The starting design was an antibody Fv set against an integrase DNA-binding domain-containing protein from Acidobacteriaceae, with VH covering a loop, neighbouring strands and a helix, and VL lying along another loop. None of these designs was made or assayed, so all structures and binding effects are predictions.

Target: MALTIEEIENAKPKDKKYKLADGGGLCLLIQPWGGKFWLWRYRFDGTEKNMTFGEYPLIGPKDARELHFAAKKLLASGINPMAERKAEAEAKQQEVKVLQREADNSFEKVARKWWAW

Starting design: VH: EVQLVESGGGLVQPGGSLRLSCAASGFSISNYPIHWVRQAPGKGLEWVAYIYAGTNAPYYADSVKGRFTISADTSKNTAYLQMNSLRAEDTAVYYCARENRDLFIVSDSLRYWGQGTLVTVSS VL: DIQMTQSPSSLSASVGDRVTITCRASQSTDDELAWYQQKPGKAPKLLIYSDTSLQSGVPSRFSGSRSGTDFTLTISSLQPEDFATYYCQQGGSYATYTFGQGTKVEIK

Backbone model:
Amino acid sequence: MALTIEEIENAKPKDKKYKLADGGGLCLLIQPWGGKFWLWRYRFDGTEKNMTFGEYPLIGPKDARELHFAAKKLLASGINPMAERKAEAEAKQQEVKVLQREADNSFEKVARKWWAW
Amino acid sequence: EVQLVESGGGLVQPGGSLRLSCAASGFSISNYPIHWVRQAPGKGLEWVAYIYAGTNAPYYADSVKGRFTISADTSKNTAYLQMNSLRAEDTAVYYCARENRDLFIVSDSLRYWGQGTLVTVSS
Amino acid sequence: DIQMTQSPSSLSASVGDRVTITCRASQSTDDELAWYQQKPGKAPKLLIYSDTSLQSGVPSRFSGSRSGTDFTLTISSLQPEDFATYYCQQGGSYATYTFGQGTKVEIK
């Protein structure tokens, strides 16, 4: 059963870190010190991997579920979602350098920051 | 650039006190747990304590509970380790460290370390 | 509390050798394991986090694996800069942390 906002907010730190399941392998990790993080445990090339989707409350359950779904689609296609996310971050960094010197050639992938961010 | 710089080490007699400082730059200590890890001469690493300044949540190894106090001053971006009732076995290089967390990683590992500061407890 | 037994305590190897270092947890736990390299007079350097994940900037000759309570660090082809002491570390489940005793890798 997917987590409600009330359940997330009422999840208090304990002496031992613990996880609350959201479904499909997505969970919210509650650290003893109070941090709340979206995690997804998956397997790729015979090893277990962990992928974070960010810290609650900056990343809400809706956003975490969207990121999780996109990552699951990559995995189903035989692509390591963590490696793909790293590649996208590297490409975006290179795009910023190119935009500083030349016209934008890949900006369409990134929502216009005026109206989306 | 993330950096951690320890200071305050020195020579002290048994039963004495010292306060170590861990000055952080490149990030806010209010957002990350800060750890102290020590290493006695010729020995392995021993975790000592951590604090999360955001909620003022300190945690200690059993070997130092009641004698050491970890604290943080977010306005100075600095964590502190107050060491009281020092013993010869507290002699070590003391490192501060930050947990390994970024856009891709949430883990309990310690990615960023300072250079260490030496504490010697001797008569 | 979880005890970490690291083995061997030291080993001698030649450049190009495959080196394997093991940590064993005293009981099964959800804790993730990290591996660190330390050279004399320097702070530890993180190599592997979350059992098997290679830290950014660490050469691919380093790898980690887990089988139950047994954790392994492997260096596939030892290089001159790899002569160091290696530590495993587990913790965070109960807001406490434990390091293994260390493994010194020396040149043969």

Residues are numbered sequentially along each chain, not by an antibody scheme. VH Pro33, Tyr50, Tyr52, Ala57 and Tyr59 surrounded target Trp33, while CDR-H3 reached target Phe37, Thr52 and the helix bearing Arg85. CDR-L3 met target Lys16, Lys17 and Pro32.

Trial 1 changed VH Tyr52 to Glu and was predicted to impair binding severely. This CDR-H2 tyrosine had packed against target Trp33, and the variant could not be placed reliably. A charged carboxylate is probably a poor substitute for an aromatic ring beside the indole. The starting design was retained.

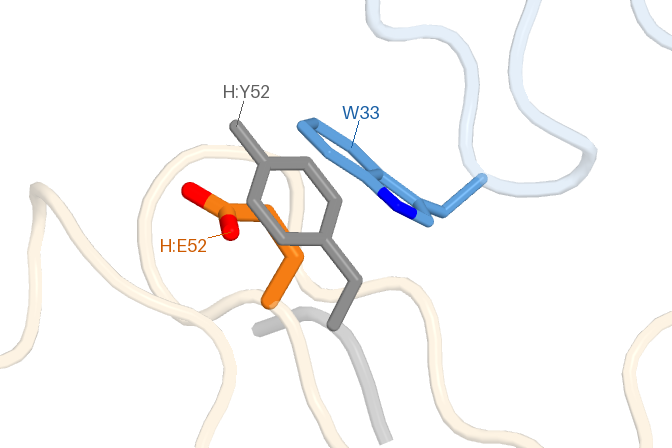
VH Tyr52 to Glu beside target Trp33, with the old side chain gray, the new one orange and the target blue. Each close-up shows one of several predicted models, with close polar atoms joined by dashes; a bond that most other predictions lack is treated as absent in the text.

In trial 2, VH Pro58 to Ala was predicted to improve binding, giving a new best design so far. Neither residue made a consistent target contact from this CDR-H2 position, and neighbouring VH Tyr59 lost its packing on target Trp33. The contacts did not explain the gain, although removing proline may have relaxed the backbone.

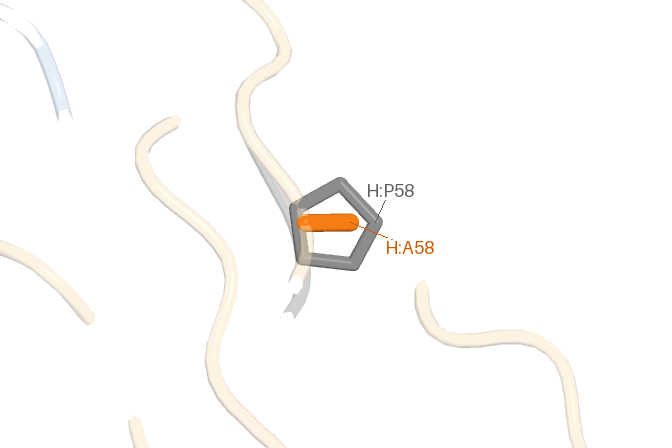
VH Pro58 to Ala, with no target residue close enough to draw.

Trial 3 combined VL Glu32 to Asp, Ser93 to Glu and Ala95 to Ser, leaving predicted binding about the same. In CDR-L1, Asp32 formed a salt bridge with target Lys17, which the glutamate had only grazed. In CDR-L3, Glu93 kept the backbone hydrogen bond to Lys17 and packed on target Lys16, while Ser95 traded packing on target Pro32 for hydrogen bonds to the target Asp15 backbone. Exposed polar contacts may barely repay the cost of displacing water. The edits were not kept.

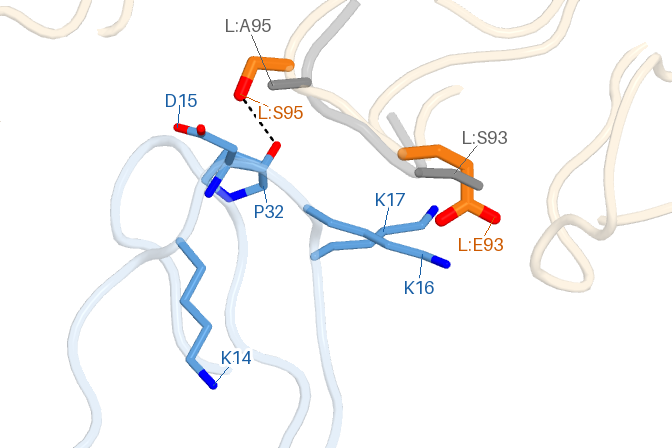
VL Ser93 to Glu and Ala95 to Ser near target Asp15, Lys16, Lys17 and Pro32.

Trial 4 changed VH Arg101 to Ile, Leu103 to Phe and Phe104 to Ile, and binding was predicted to improve. Within CDR-H3, Arg101 had packed on target Phe37 and formed a salt bridge with target Glu55; isoleucine gave up the bridge but packed on both Phe37 and target Trp33. Leu103 had offered a backbone hydrogen bond to target Arg85, whereas Phe103 lay against Arg85, Lys86 and Ala89 of the helix. Ile104 lost the phenylalanine's contacts with target Met82 and Ala89, kept Arg85 and Lys86, and gained a backbone hydrogen bond to target Thr52. Better nonpolar fit may explain the gain, but no single edit could be credited. All three were carried forward.

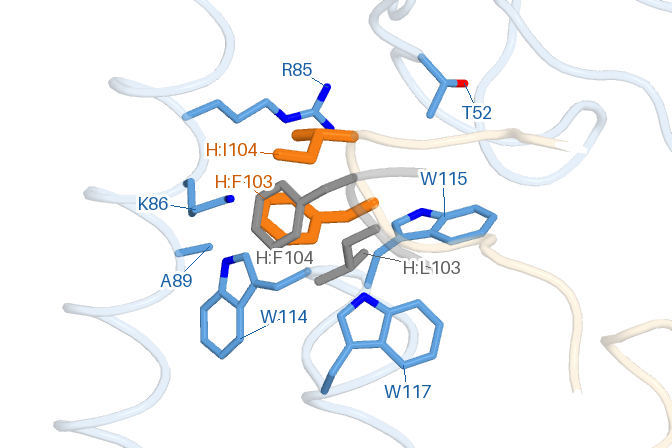
VH Leu103 to Phe and Phe104 to Ile near target Thr52, Arg85, Lys86 and Ala89.

In trial 5, VH Thr55 to Ala with Arg98 to Tyr was predicted to impair binding greatly. Alanine lacked the hydroxyl with which Thr55 had bonded to the target Trp33 backbone. Position 98, at the base of CDR-H3, had no lasting target contact in either form. Despite some new contacts elsewhere, VH Ile101 lost its packing on target Trp33 and Phe37, and VH Phe103 its packing on target Arg85, suggesting that the loop had shifted. Either edit could have been responsible, and both were dropped.

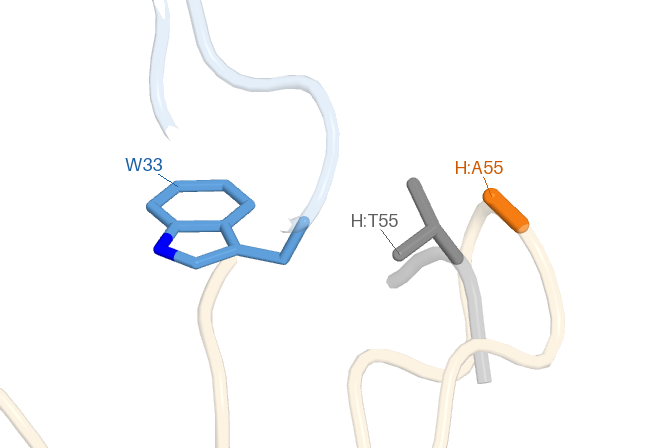
VH Thr55 to Ala beside target Trp33.

Trial 6, VL Ser93 to Lys, had little predicted effect on binding. The backbone hydrogen bond to target Lys17 persisted, and the lysine packed on target Lys16 while bringing like charges together. VL Asp31 also gained a salt bridge with target Arg41, so gains and costs may have cancelled. Serine was retained.

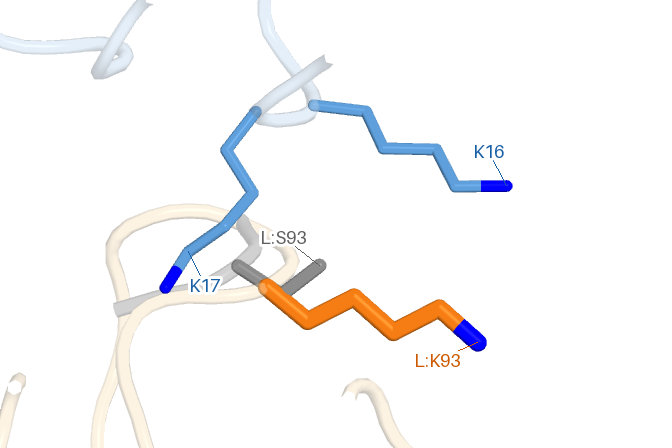
VL Ser93 to Lys near target Lys16 and Lys17.

Trial 7 introduced VH Tyr50 to Asp, Phe103 to Tyr and Asp108 to Tyr, together predicted to impair binding sharply. Asp50 lost the tyrosine's packing on target Trp33. Tyr103 made a backbone hydrogen bond to target Arg85 but packed only on Ala89 of the helix. Tyr108 exchanged the salt bridge with target Lys17 for packing on that residue and on target Gln31, to which it also hydrogen-bonded. Replacing a ring beside Trp33 with an acid echoed trial 1, though its share of the loss was not isolated. None of the edits was kept.

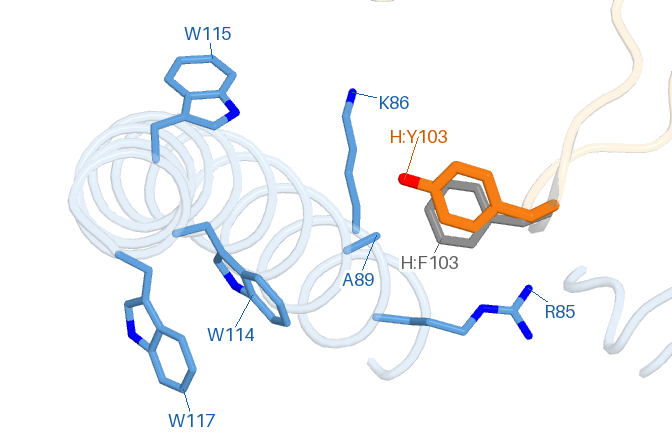
VH Phe103 to Tyr near target Arg85, Lys86 and Ala89.

In trial 8, VH Pro33 to Tyr was predicted to impair binding markedly and was discarded. The CDR-H1 proline had rested on target Trp33, and the variant yielded no dependable binding geometry. The larger side chain may have crowded the space that received the indole.

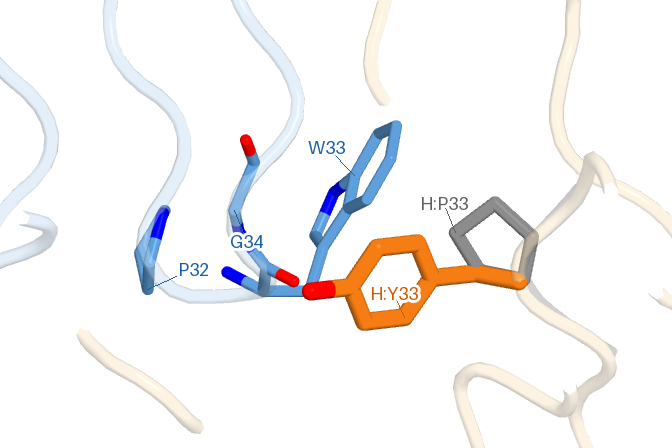
VH Pro33 to Tyr, laid onto the earlier design's pose, near target Pro32, Trp33 and Gly34.

Trial 9 changed VH Tyr50 to His, Ile101 to Ala and Ile105 to Leu, and was predicted to impair binding. His50 still packed on target Trp33, and position 105 remained marginal, brushing target Thr52. Ala101, however, no longer reached target Trp33 or Phe37. That missing packing was a plausible cause, evidently not offset by new CDR-H2 contacts such as a hydrogen bond from VH Tyr52 to target Glu55. The best design so far stood.

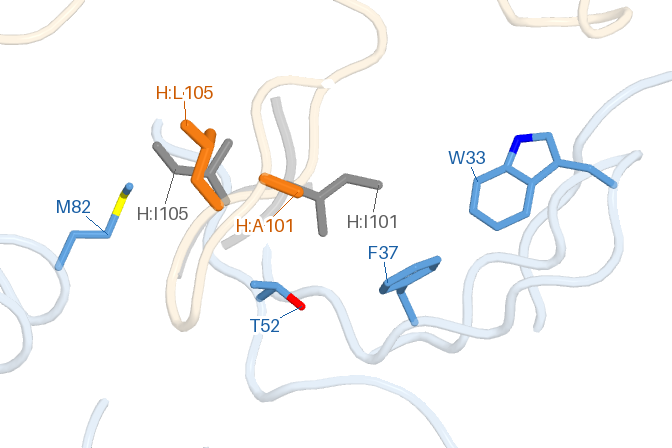
VH Ile101 to Ala and Ile105 to Leu near target Trp33, Phe37, Thr52 and Met82.

In trial 10, VH Ile101 to Ser, VH Phe103 to Ile and VL Tyr94 to Phe were predicted to impair binding severely. The original residues had packed, respectively, on target Trp33 and Phe37, on the target helix, and on target Lys16. The variant's placement was too uncertain to assign new contacts. Shrinking both CDR-H3 side chains may have removed too much nonpolar surface, though the VL edit could also have contributed. The set was dropped.

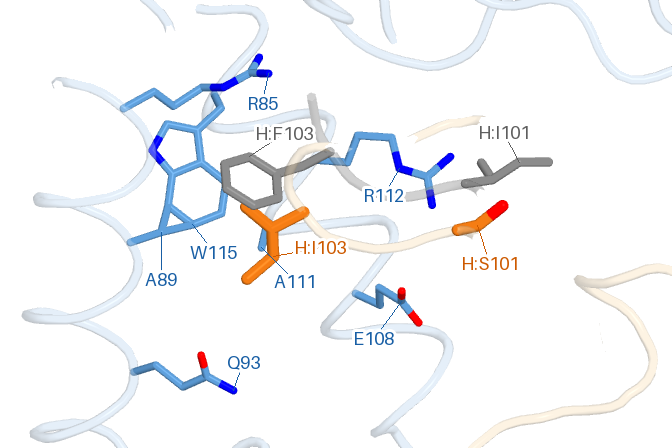
VH Ile101 to Ser and Phe103 to Ile, with target residues including Arg85 and Ala89.

Trial 11 paired VH Glu99 to Asn with Asn100 to Leu; binding was predicted to improve, and both edits were kept. Glu99 had only skimmed target Trp33, and neither new CDR-H3 residue held a target contact, although VH Tyr59 regained its packing on Trp33. Removing a charge near the indole or reshaping the loop may have helped, but the contacts left the cause open.

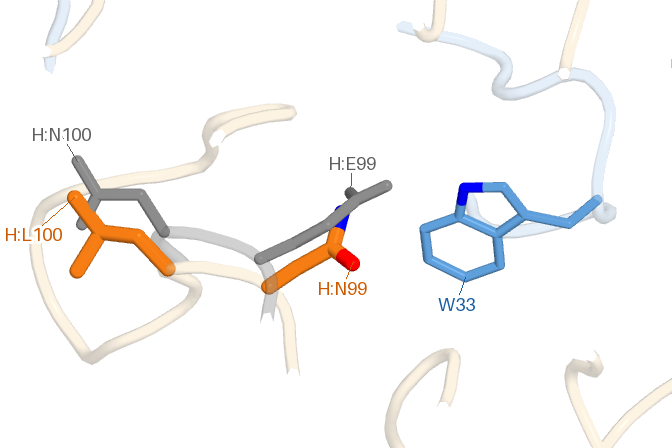
VH Glu99 to Asn and Asn100 to Leu near target Trp33.

In trial 12, VH Tyr32 to Ile with Ile101 to Glu was predicted to impair binding. Position 32 in CDR-H1 made no consistent target contact before or after. Glu101 still packed on target Phe37 but lost target Trp33 and placed a negative charge near target Glu55. This made it the likelier cause, though it was not tried alone. Neither edit was retained.

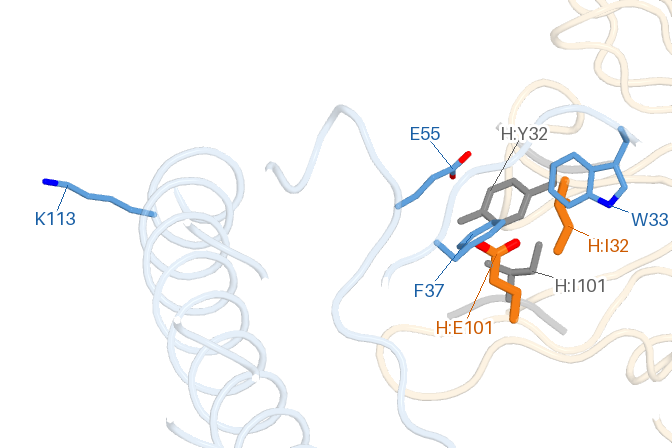
VH Tyr32 to Ile and Ile101 to Glu near target Trp33, Phe37 and Glu55.

Trial 13, VL Ser93 to Leu, left predicted binding essentially unchanged and was not kept. Packing moved from target Lys17 to Lys16, and the salt bridge from VL Asp30 moved the opposite way. The backbone hydrogen bond to Lys17 survived, as it had with glutamate and lysine, suggesting that this position contributed mainly through its main chain.

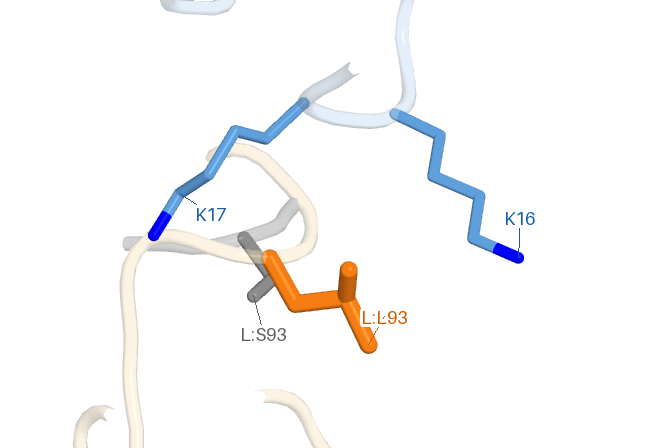
VL Ser93 to Leu near target Lys16 and Lys17.

In trial 14, VH Gly26 to Leu made no appreciable difference to predicted binding. Neither residue engaged the target from this CDR-H1 position, and glycine was retained.

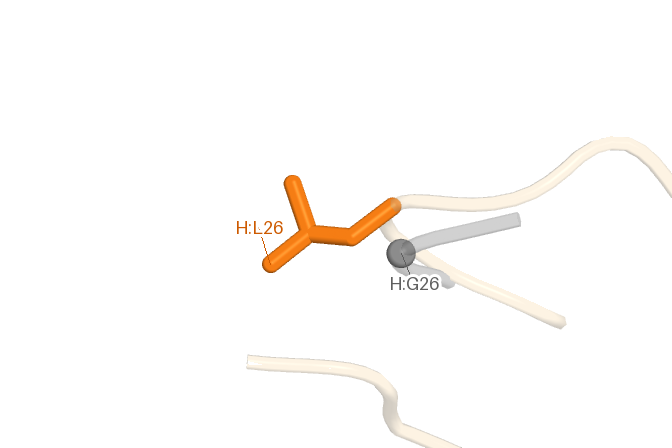
VH Gly26 to Leu, with no target residue close enough to draw.

The best design overall came from trial 11 and carried VH Pro58 to Ala, Glu99 to Asn, Asn100 to Leu, Arg101 to Ile, Leu103 to Phe and Phe104 to Ile. Its interface was modelled with confidence, and it was predicted to bind far better than the start.

Final design: VH: EVQLVESGGGLVQPGGSLRLSCAASGFSISNYPIHWVRQAPGKGLEWVAYIYAGTNAAYYADSVKGRFTISADTSKNTAYLQMNSLRAEDTAVYYCARNLIDFIIVSDSLRYWGQGTLVTVSS VL: DIQMTQSPSSLSASVGDRVTITCRASQSTDDELAWYQQKPGKAPKLLIYSDTSLQSGVPSRFSGSRSGTDFTLTISSLQPEDFATYYCQQGGSYATYTFGQGTKVEIK

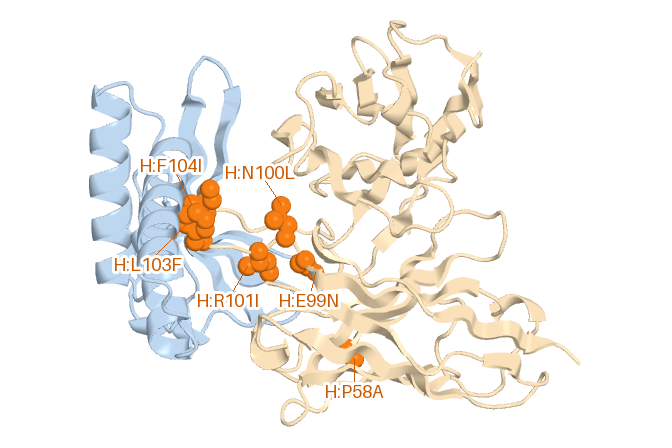
The final complex, with the target pale blue, the binder pale orange and side chains that differ from the start as orange spheres.

The predictions favored enclosing target Trp33 with compact VH Pro33 and aromatic Tyr50 and Tyr52, with Thr55 bonding to its backbone. In CDR-H3, they favored a nonpolar set in which Ile101 spanned target Trp33 and Phe37 while Phe103 and Ile104 covered the target helix, alongside Asp108 paired with target Lys17. Most of these preferences rested on combined edits. VH Ala58, and Asn99 with Leu100, were favored without direct contact, while VL position 93 accepted varied side chains with its backbone hydrogen bond intact. The changes to avoid were acids in place of the rings around target Trp33, bulk at VH position 33 and, less certainly, small or acidic residues at VH position 101.